Side-chain swaps in a minibinder against a HalOD1 output domain

The starting design was a 63-residue minibinder that laid a short strand, a loop and two helices against a HalOD1 output domain-containing protein from Halomicroarcula marina.

Target sequence, possibly one domain of the protein: MNERTNDDDDFETVYEPTATNTICEHLVSFVGRISERDVIDLPPLYEAVDTDALEALYATAPDQWPTVVFEYAAFEVTVGQNGDISLQESAASD

Starting design: PIIRVVPGRSPFYPEPDPEIRAYWLRRRRIVRRALEAGTATPEMLRRFRELFITGRPPPGELQ

Structure prediction before any mutation:
Amino acid sequence: MNERTNDDDDFETVYEPTATNTICEHLVSFVGRISERDVIDLPPLYEAVDTDALEALYATAPDQWPTVVFEYAAFEVTVGQNGDISLQESAASD
Amino acid sequence: PIIRVVPGRSPFYPEPDPEIRAYWLRRRRIVRRALEAGTATPEMLRRFRELFITGRPPPGELQ
């Protein structure tokens, strides 16, 4: 059980690079699972972040990976330096 | 370093392309109808997923 929530509004996963699994594919799978939405109901990722640039950043050596923060699918997405992906719900529930 | 992607302030924020968005909306409608009818195939879904990640329509598959 690797994908544990710490709070109701925080979700984490770890990106594991492979020849066929990109950071963008992993991210979309994670968001779909957490939000319980099919890709047909998610906004397009390419409108939230330059996906080519994101892939280029994570194609470098892991010790050079930055922290990237962007808004997608009503989450604030943080892609951390070790490939950790965190989703925090960005909308206030007032 | 922290890279924060915000509209108009980051080179990592994509430029809008209305032709690509119109294509994506048409593809989404087609795929949604196929899902509702039970005729969607894994390949159709995979191609749609690639589109909404890359923003690039496959050659020869425009409308």
């Amino acid at each position: 059980m690797n994908e544990r929530t710490n709070d109701d509004d925080d979700f984490e996963t770890v990106y594991e690079p492979t020849a066929t699994n990109t950071i963008c594919e992993h991210l979309v799978s994670f968001v779909g699972r957490i939000s319980e939405r099919d890709v047909i109901d998610l906004p397009p990722l390419y409108e939230a972040v330059d996906t080519d640039a994101l892939e280029a950043l994570y194609a470098t050596a892991p010790d050079q990976w930055p922290t990237v923060v962007f808004e997608y699918a009503a989450f604030e997405v943080t892609v951390g330096q070790n490939g950790d992906i965190s989703l925090q719900e960005s909308a206030a529930s007032d | 370093p922290i890279i924060r992607v915000v509209p108009g302030r980051s080179p990592f924020y994509p430029e809008p392309d209305p032709e690509i968005r119109a294509y994506w909306l048409r593809r989404r409608r087609i795929v949604r109808r196929a899902l509702e009818a039970g005729t969607a195939t894994p390949e159709m879904l995979r191609r749609f997923r690639e589109l909404f990640i890359t923003g690039r329509p496959p050659p020869g598959e425009l409308q």

The binder's strand paired with the target backbone at T67 and V69, and the following loop ran along target residues Y46 to D50. Its first helix covered target I40, P44 and Y46, while the second reached target C24, E25 and V28 and made backbone hydrogen bonds with L45 and Y46. All structures and binding outcomes here were predictions, with no experiment behind them. Each mutant was made from, and compared with, the best design so far.

1. The first mutant combined R to V at position 21 with L to F at position 35, both in the first helix. The arginine had formed a salt bridge with target E47, and the leucine had rested on target I40. Predicted binding was weaker, and neither swap was kept. The valine only grazed target Y46 and E47, the phenylalanine met target D38 and I40, and binder R28 lost contact with I40. The missing salt bridge or crowding around I40 could have been responsible.

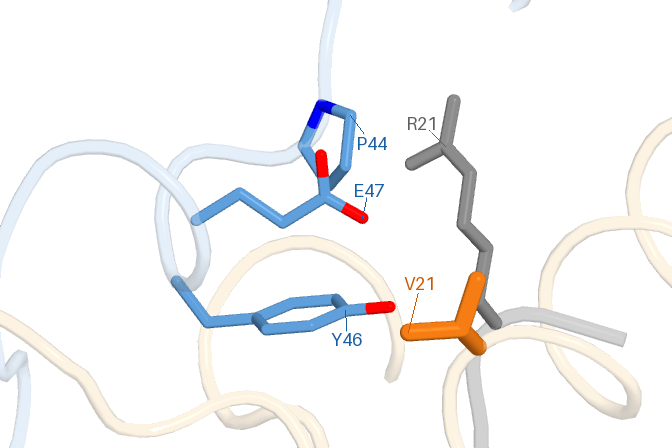
R to V at position 21 near target P44, Y46 and E47, with the old side chain gray, the new one orange and target residues blue. Throughout, dashed lines are the polar contacts of just the one model drawn; only those that persist from model to model count as bonds in the text.

2. W to K at position 24 replaced a first-helix tryptophan that lay against target P44. This mutant was a far poorer predicted binder and was discarded. It could not be placed reliably on the target, so its contacts were unknown. A flexible, charged chain was probably a poor substitute for an aromatic face against proline.

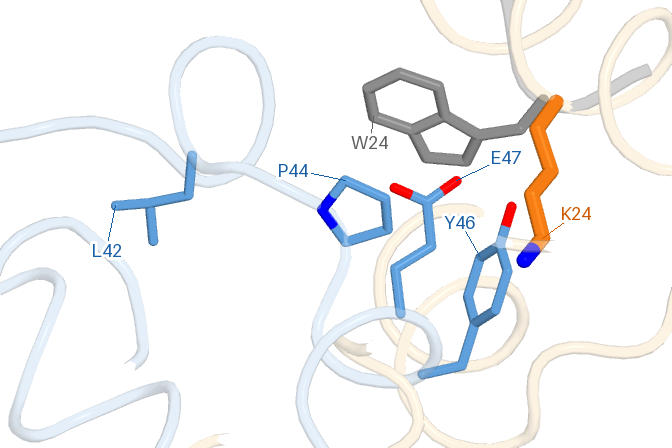
W to K at position 24, superimposed on the earlier design's pose, with target L42, P44, Y46 and E47.

3. F to L at position 12 altered a loop residue that touched target A53 and L57 and shared a backbone hydrogen bond with D50. Predicted binding was about the same, and phenylalanine stayed. Leucine preserved those contacts and also reached target V68, suggesting that this hydrophobic patch did not require a ring.

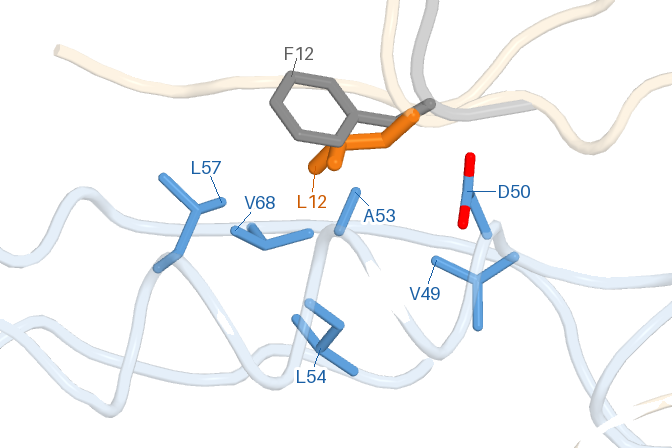
F to L at position 12, with target D50, A53, L57 and V68.

4. R to L at position 32 replaced a first-helix arginine that leaned on target I40, hydrogen-bonded to its backbone and formed a salt bridge with D41. The calculation had no real preference, so arginine remained. Leucine retained only the packing against I40, but binder R28 took over the hydrogen bond, which may have compensated.

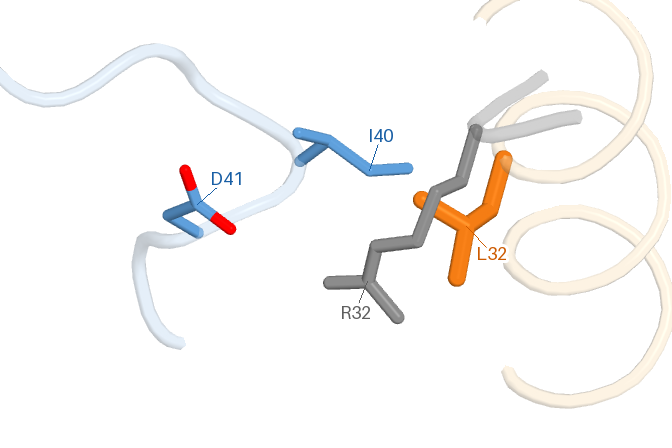
R to L at position 32, with target I40 and D41.

5. L to R at position 51, in the second helix, was paired with G to M at position 55, in the loop beyond. Both original residues had only brushed target Y46. The pair was disfavored by the calculation and dropped. No dependable bound arrangement emerged, leaving no contacts to explain the result. Either swap might have disturbed the end of the helix.

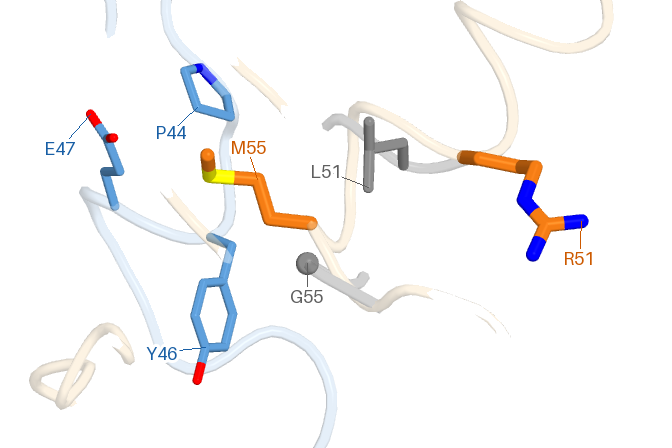
L to R at position 51 and G to M at position 55, with target P44, Y46 and E47.

6. W to Y at position 24 exchanged the ring that lay against target P44. The result was a predicted gain, and this mutant became the best design so far. Tyrosine touched both target P44 and Y46, while binder F52 and I53 gained packing against target L45 and T51, respectively. The smaller ring probably preserved an aromatic face for the proline while letting the helices settle closer.

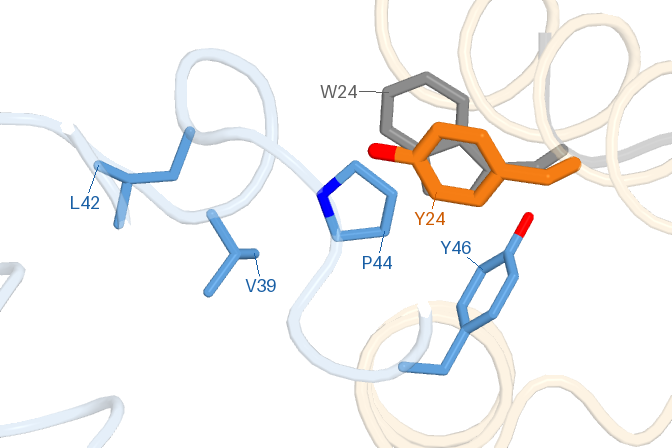
W to Y at position 24, with target V39, L42, P44 and Y46.

7. R to S at position 49 shortened a second-helix residue that lay against target E25 and V28, with a salt bridge to E25 and a hydrogen bond to S29. Predicted binding hardly moved, and the swap was not adopted. Serine made no persistent target contact, and binder P1 newly touched target P66. The arginine's interactions apparently contributed little net benefit.

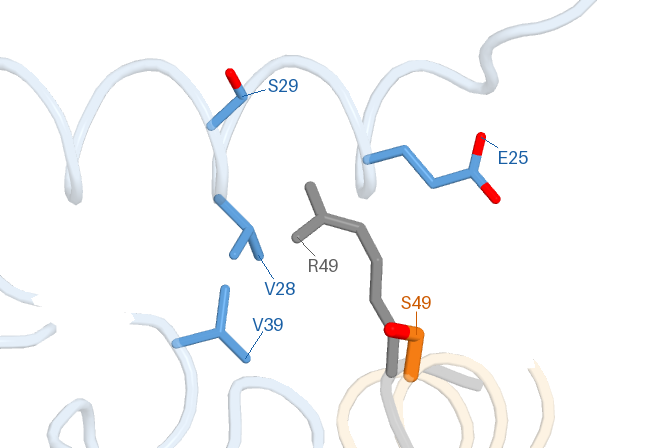
R to S at position 49, with target E25, V28, S29 and V39.

8. I to W at position 53 enlarged a second-helix residue that sat against target C24, E25, V28 and T51 and hydrogen-bonded to T51 through its backbone. A large predicted loss followed, and isoleucine stayed. Tryptophan kept the hydrogen bond and the C24 and E25 contacts but traded packing against V28 and T51 for target L45. Binder R49 also lost its salt bridge, although mutant 7 had tolerated that. A poor fit of the bulky, rigid ring was the likelier cause.

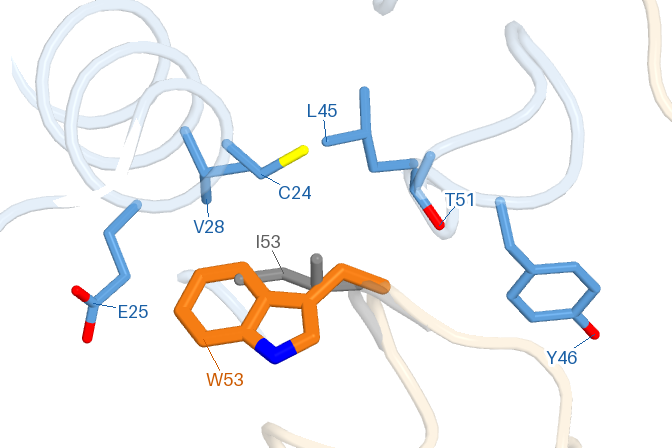
I to W at position 53, with target C24, E25, V28, L45 and T51.

9. I to K at position 53 put a charge against the same target residues, C24, E25, V28 and T51. The mutant was a comparable predicted binder and was not carried forward. Lysine still touched C24 and V28, kept the backbone bond to T51 and formed a salt bridge with E25. Its slender hydrocarbon stem plausibly stood in for isoleucine while its charged tip found a partner.

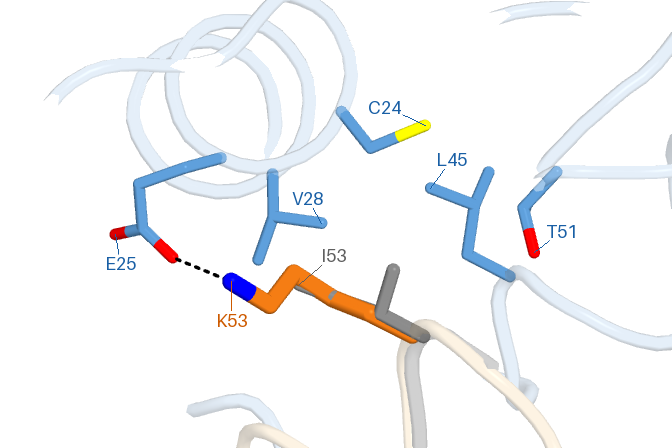
I to K at position 53, with target C24, E25, V28, L45 and T51.

10. F to I at position 52 removed a second-helix ring that contacted target V28, V39 and L42 through L45; the residue's backbone bonded to those of L45 and Y46. Predicted binding was essentially unchanged, and the swap was set aside. Isoleucine kept the backbone bonds but touched only V39 and P44, and nearby contacts shifted, with binder Y24 leaving target Y46. The backbone may have mattered more here than the ring.

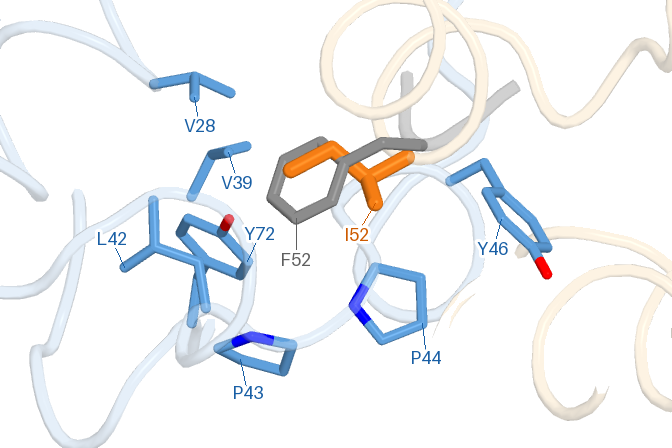
F to I at position 52, with target V28, V39, L42, P43, P44 and Y46.

11. P to S at position 1 came together with F to S at position 52. The proline had shared a backbone hydrogen bond with target T67, and the phenylalanine had covered the patch around target V39 and P44. This mutant was a better predicted binder, and both swaps were carried forward. Each serine retained its predecessor's backbone bonds, although the ring's packing was gone. Binder R49 gained contact with target V39, and binder I53 lost packing against target T51. These changes did not readily explain the gain, and neither swap could be credited alone.

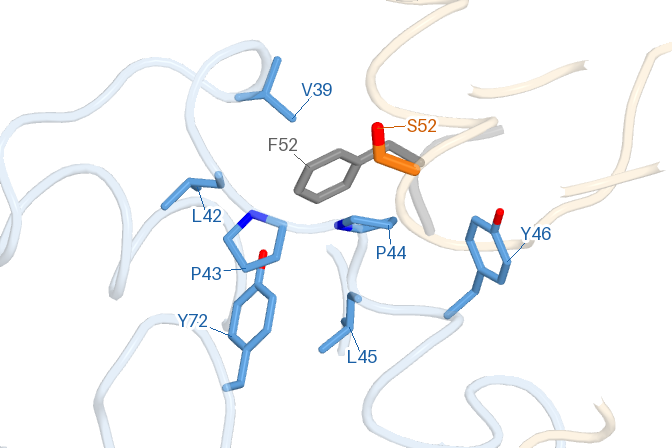
F to S at position 52, with target V39, L42, P43, P44, L45 and Y46.

12. P to I at position 11 was combined with L to W at position 51. The loop proline had only skimmed target D50 and A53, as the helical leucine had target Y46. The calculation disfavored the pair, which was dropped. Both new residues remained at the margin, while binder S52 and I53 gained packing against target P44 and T51, respectively. The contacts offered no clear reason for the loss.

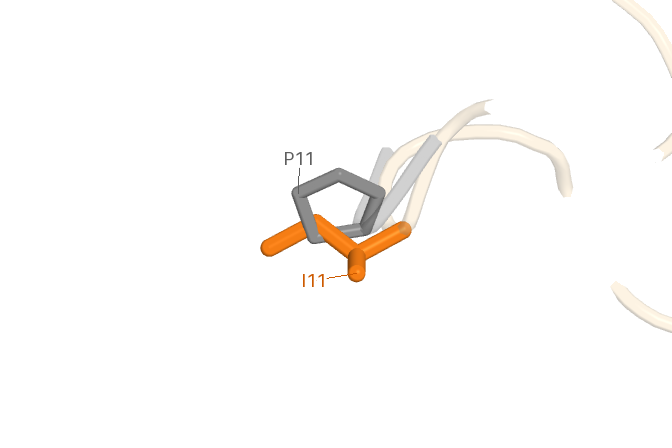
P to I at position 11, with no target residue near enough to draw.

13. E to R at position 15 reversed the charge of a loop residue with no lasting target contact. There was no appreciable predicted gain or loss, and glutamate was retained. Arginine also stayed clear of the target, and binder F12 lost contact with target L54. The site was probably too remote to benefit from the target's acidic surface.

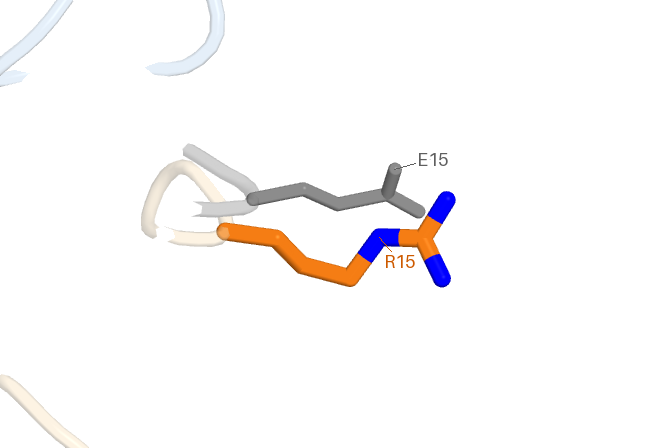
E to R at position 15, with no target residue near enough to draw.

14. I to V at position 20 trimmed a first-helix residue that rested on target Y46. Predicted binding held about level, so isoleucine remained. Valine still reached Y46, suggesting that either branched hydrophobic side chain sufficed.

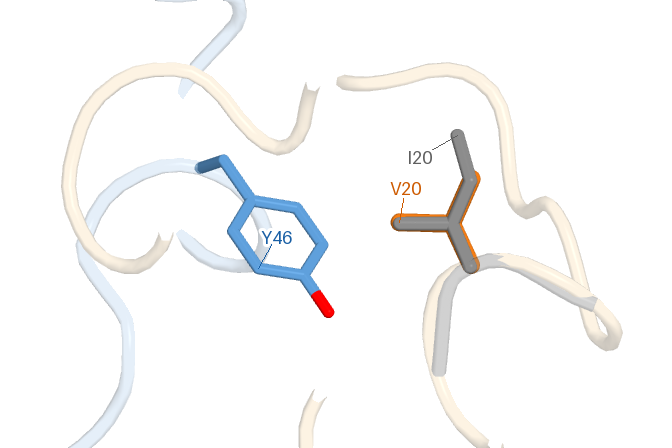
I to V at position 20, with target Y46.

15. P to A at position 11 changed the loop proline that lightly touched target D50 and A53. The swap was favored by the calculation and joined the best design so far. Alanine made the same glancing contacts, which left the gain unexplained. A small residue without proline's constraint may have let the loop sit more comfortably.

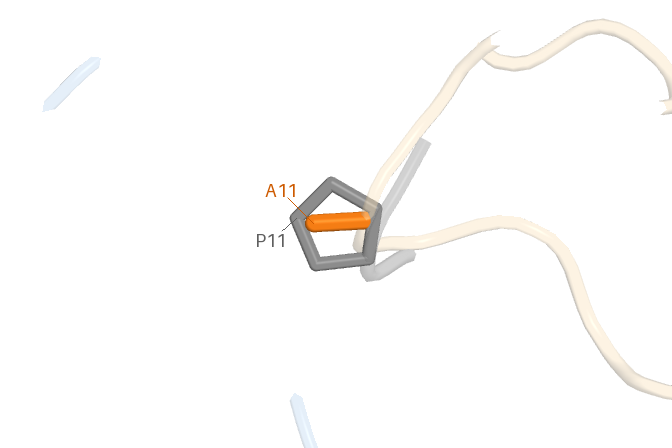
P to A at position 11, with no target residue near enough to draw.

16. P to Q at position 14 replaced a loop proline nestled against target E47, A48 and V49. Predicted binding was weaker, and proline was kept. Glutamine instead touched and hydrogen-bonded to target D50. Binder I2 and P16 gained contacts with target T67 and E47, respectively, but binder F12 lost target L54 and V68, and binder Y24 lost target Y46. The proline had probably held the loop in a shape that seated those aromatic residues.

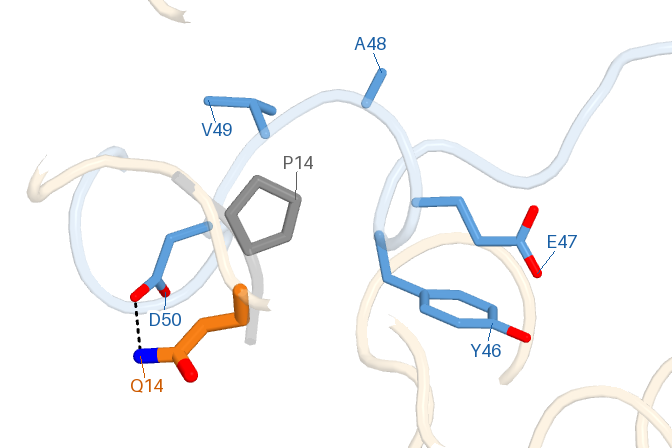
P to Q at position 14, with target Y46, E47, A48, V49 and D50.

The best design overall was mutant 15, a far better predicted binder than the start, with a confidently modelled interface. It carried P to S at position 1, P to A at position 11, W to Y at position 24 and F to S at position 52.

Final design: SIIRVVPGRSAFYPEPDPEIRAYYLRRRRIVRRALEAGTATPEMLRRFRELSITGRPPPGELQ

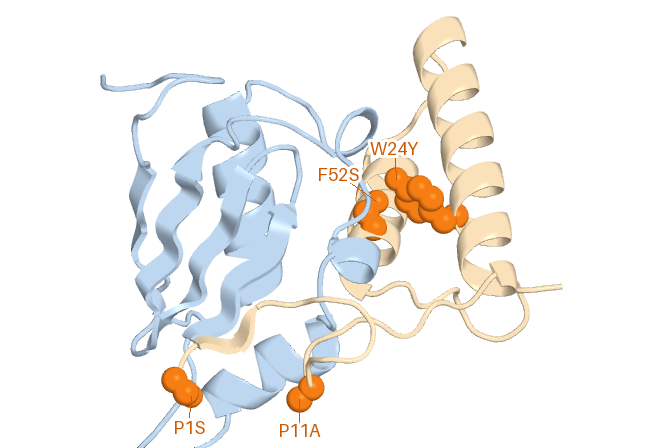
The final complex, with the target pale blue, the binder pale orange and side chains that differ from the start as orange spheres.

Taken together, the predictions favored a binder anchored by backbone hydrogen bonds, from positions 1, 3 and 5 to target T67 and V69, from 12 to target D50, from 52 to target L45 and Y46, and from 53 to target T51. Around these, binder V31, L35 and F48 covered target I40, and arginines met acidic target residues, although those at 32 and 49 were individually replaceable.

Among side chains, the calculation favored an aromatic residue at 24, preferably tyrosine, against target P44 and Y46, along with proline at 14 and alanine at 11. It accepted either hydrophobic residue tried at 12 and at 20, and isoleucine or lysine at 53. Position 52 needed no ring, and serine there was favored in combination with serine at 1. The swaps to avoid, by these predictions, were above all lysine at 24 and tryptophan at 53, followed by glutamine at 14. The paired swaps at 21 and 35, 51 and 55, and 11 and 51 were also disfavored, though none of those losses could be assigned to one residue.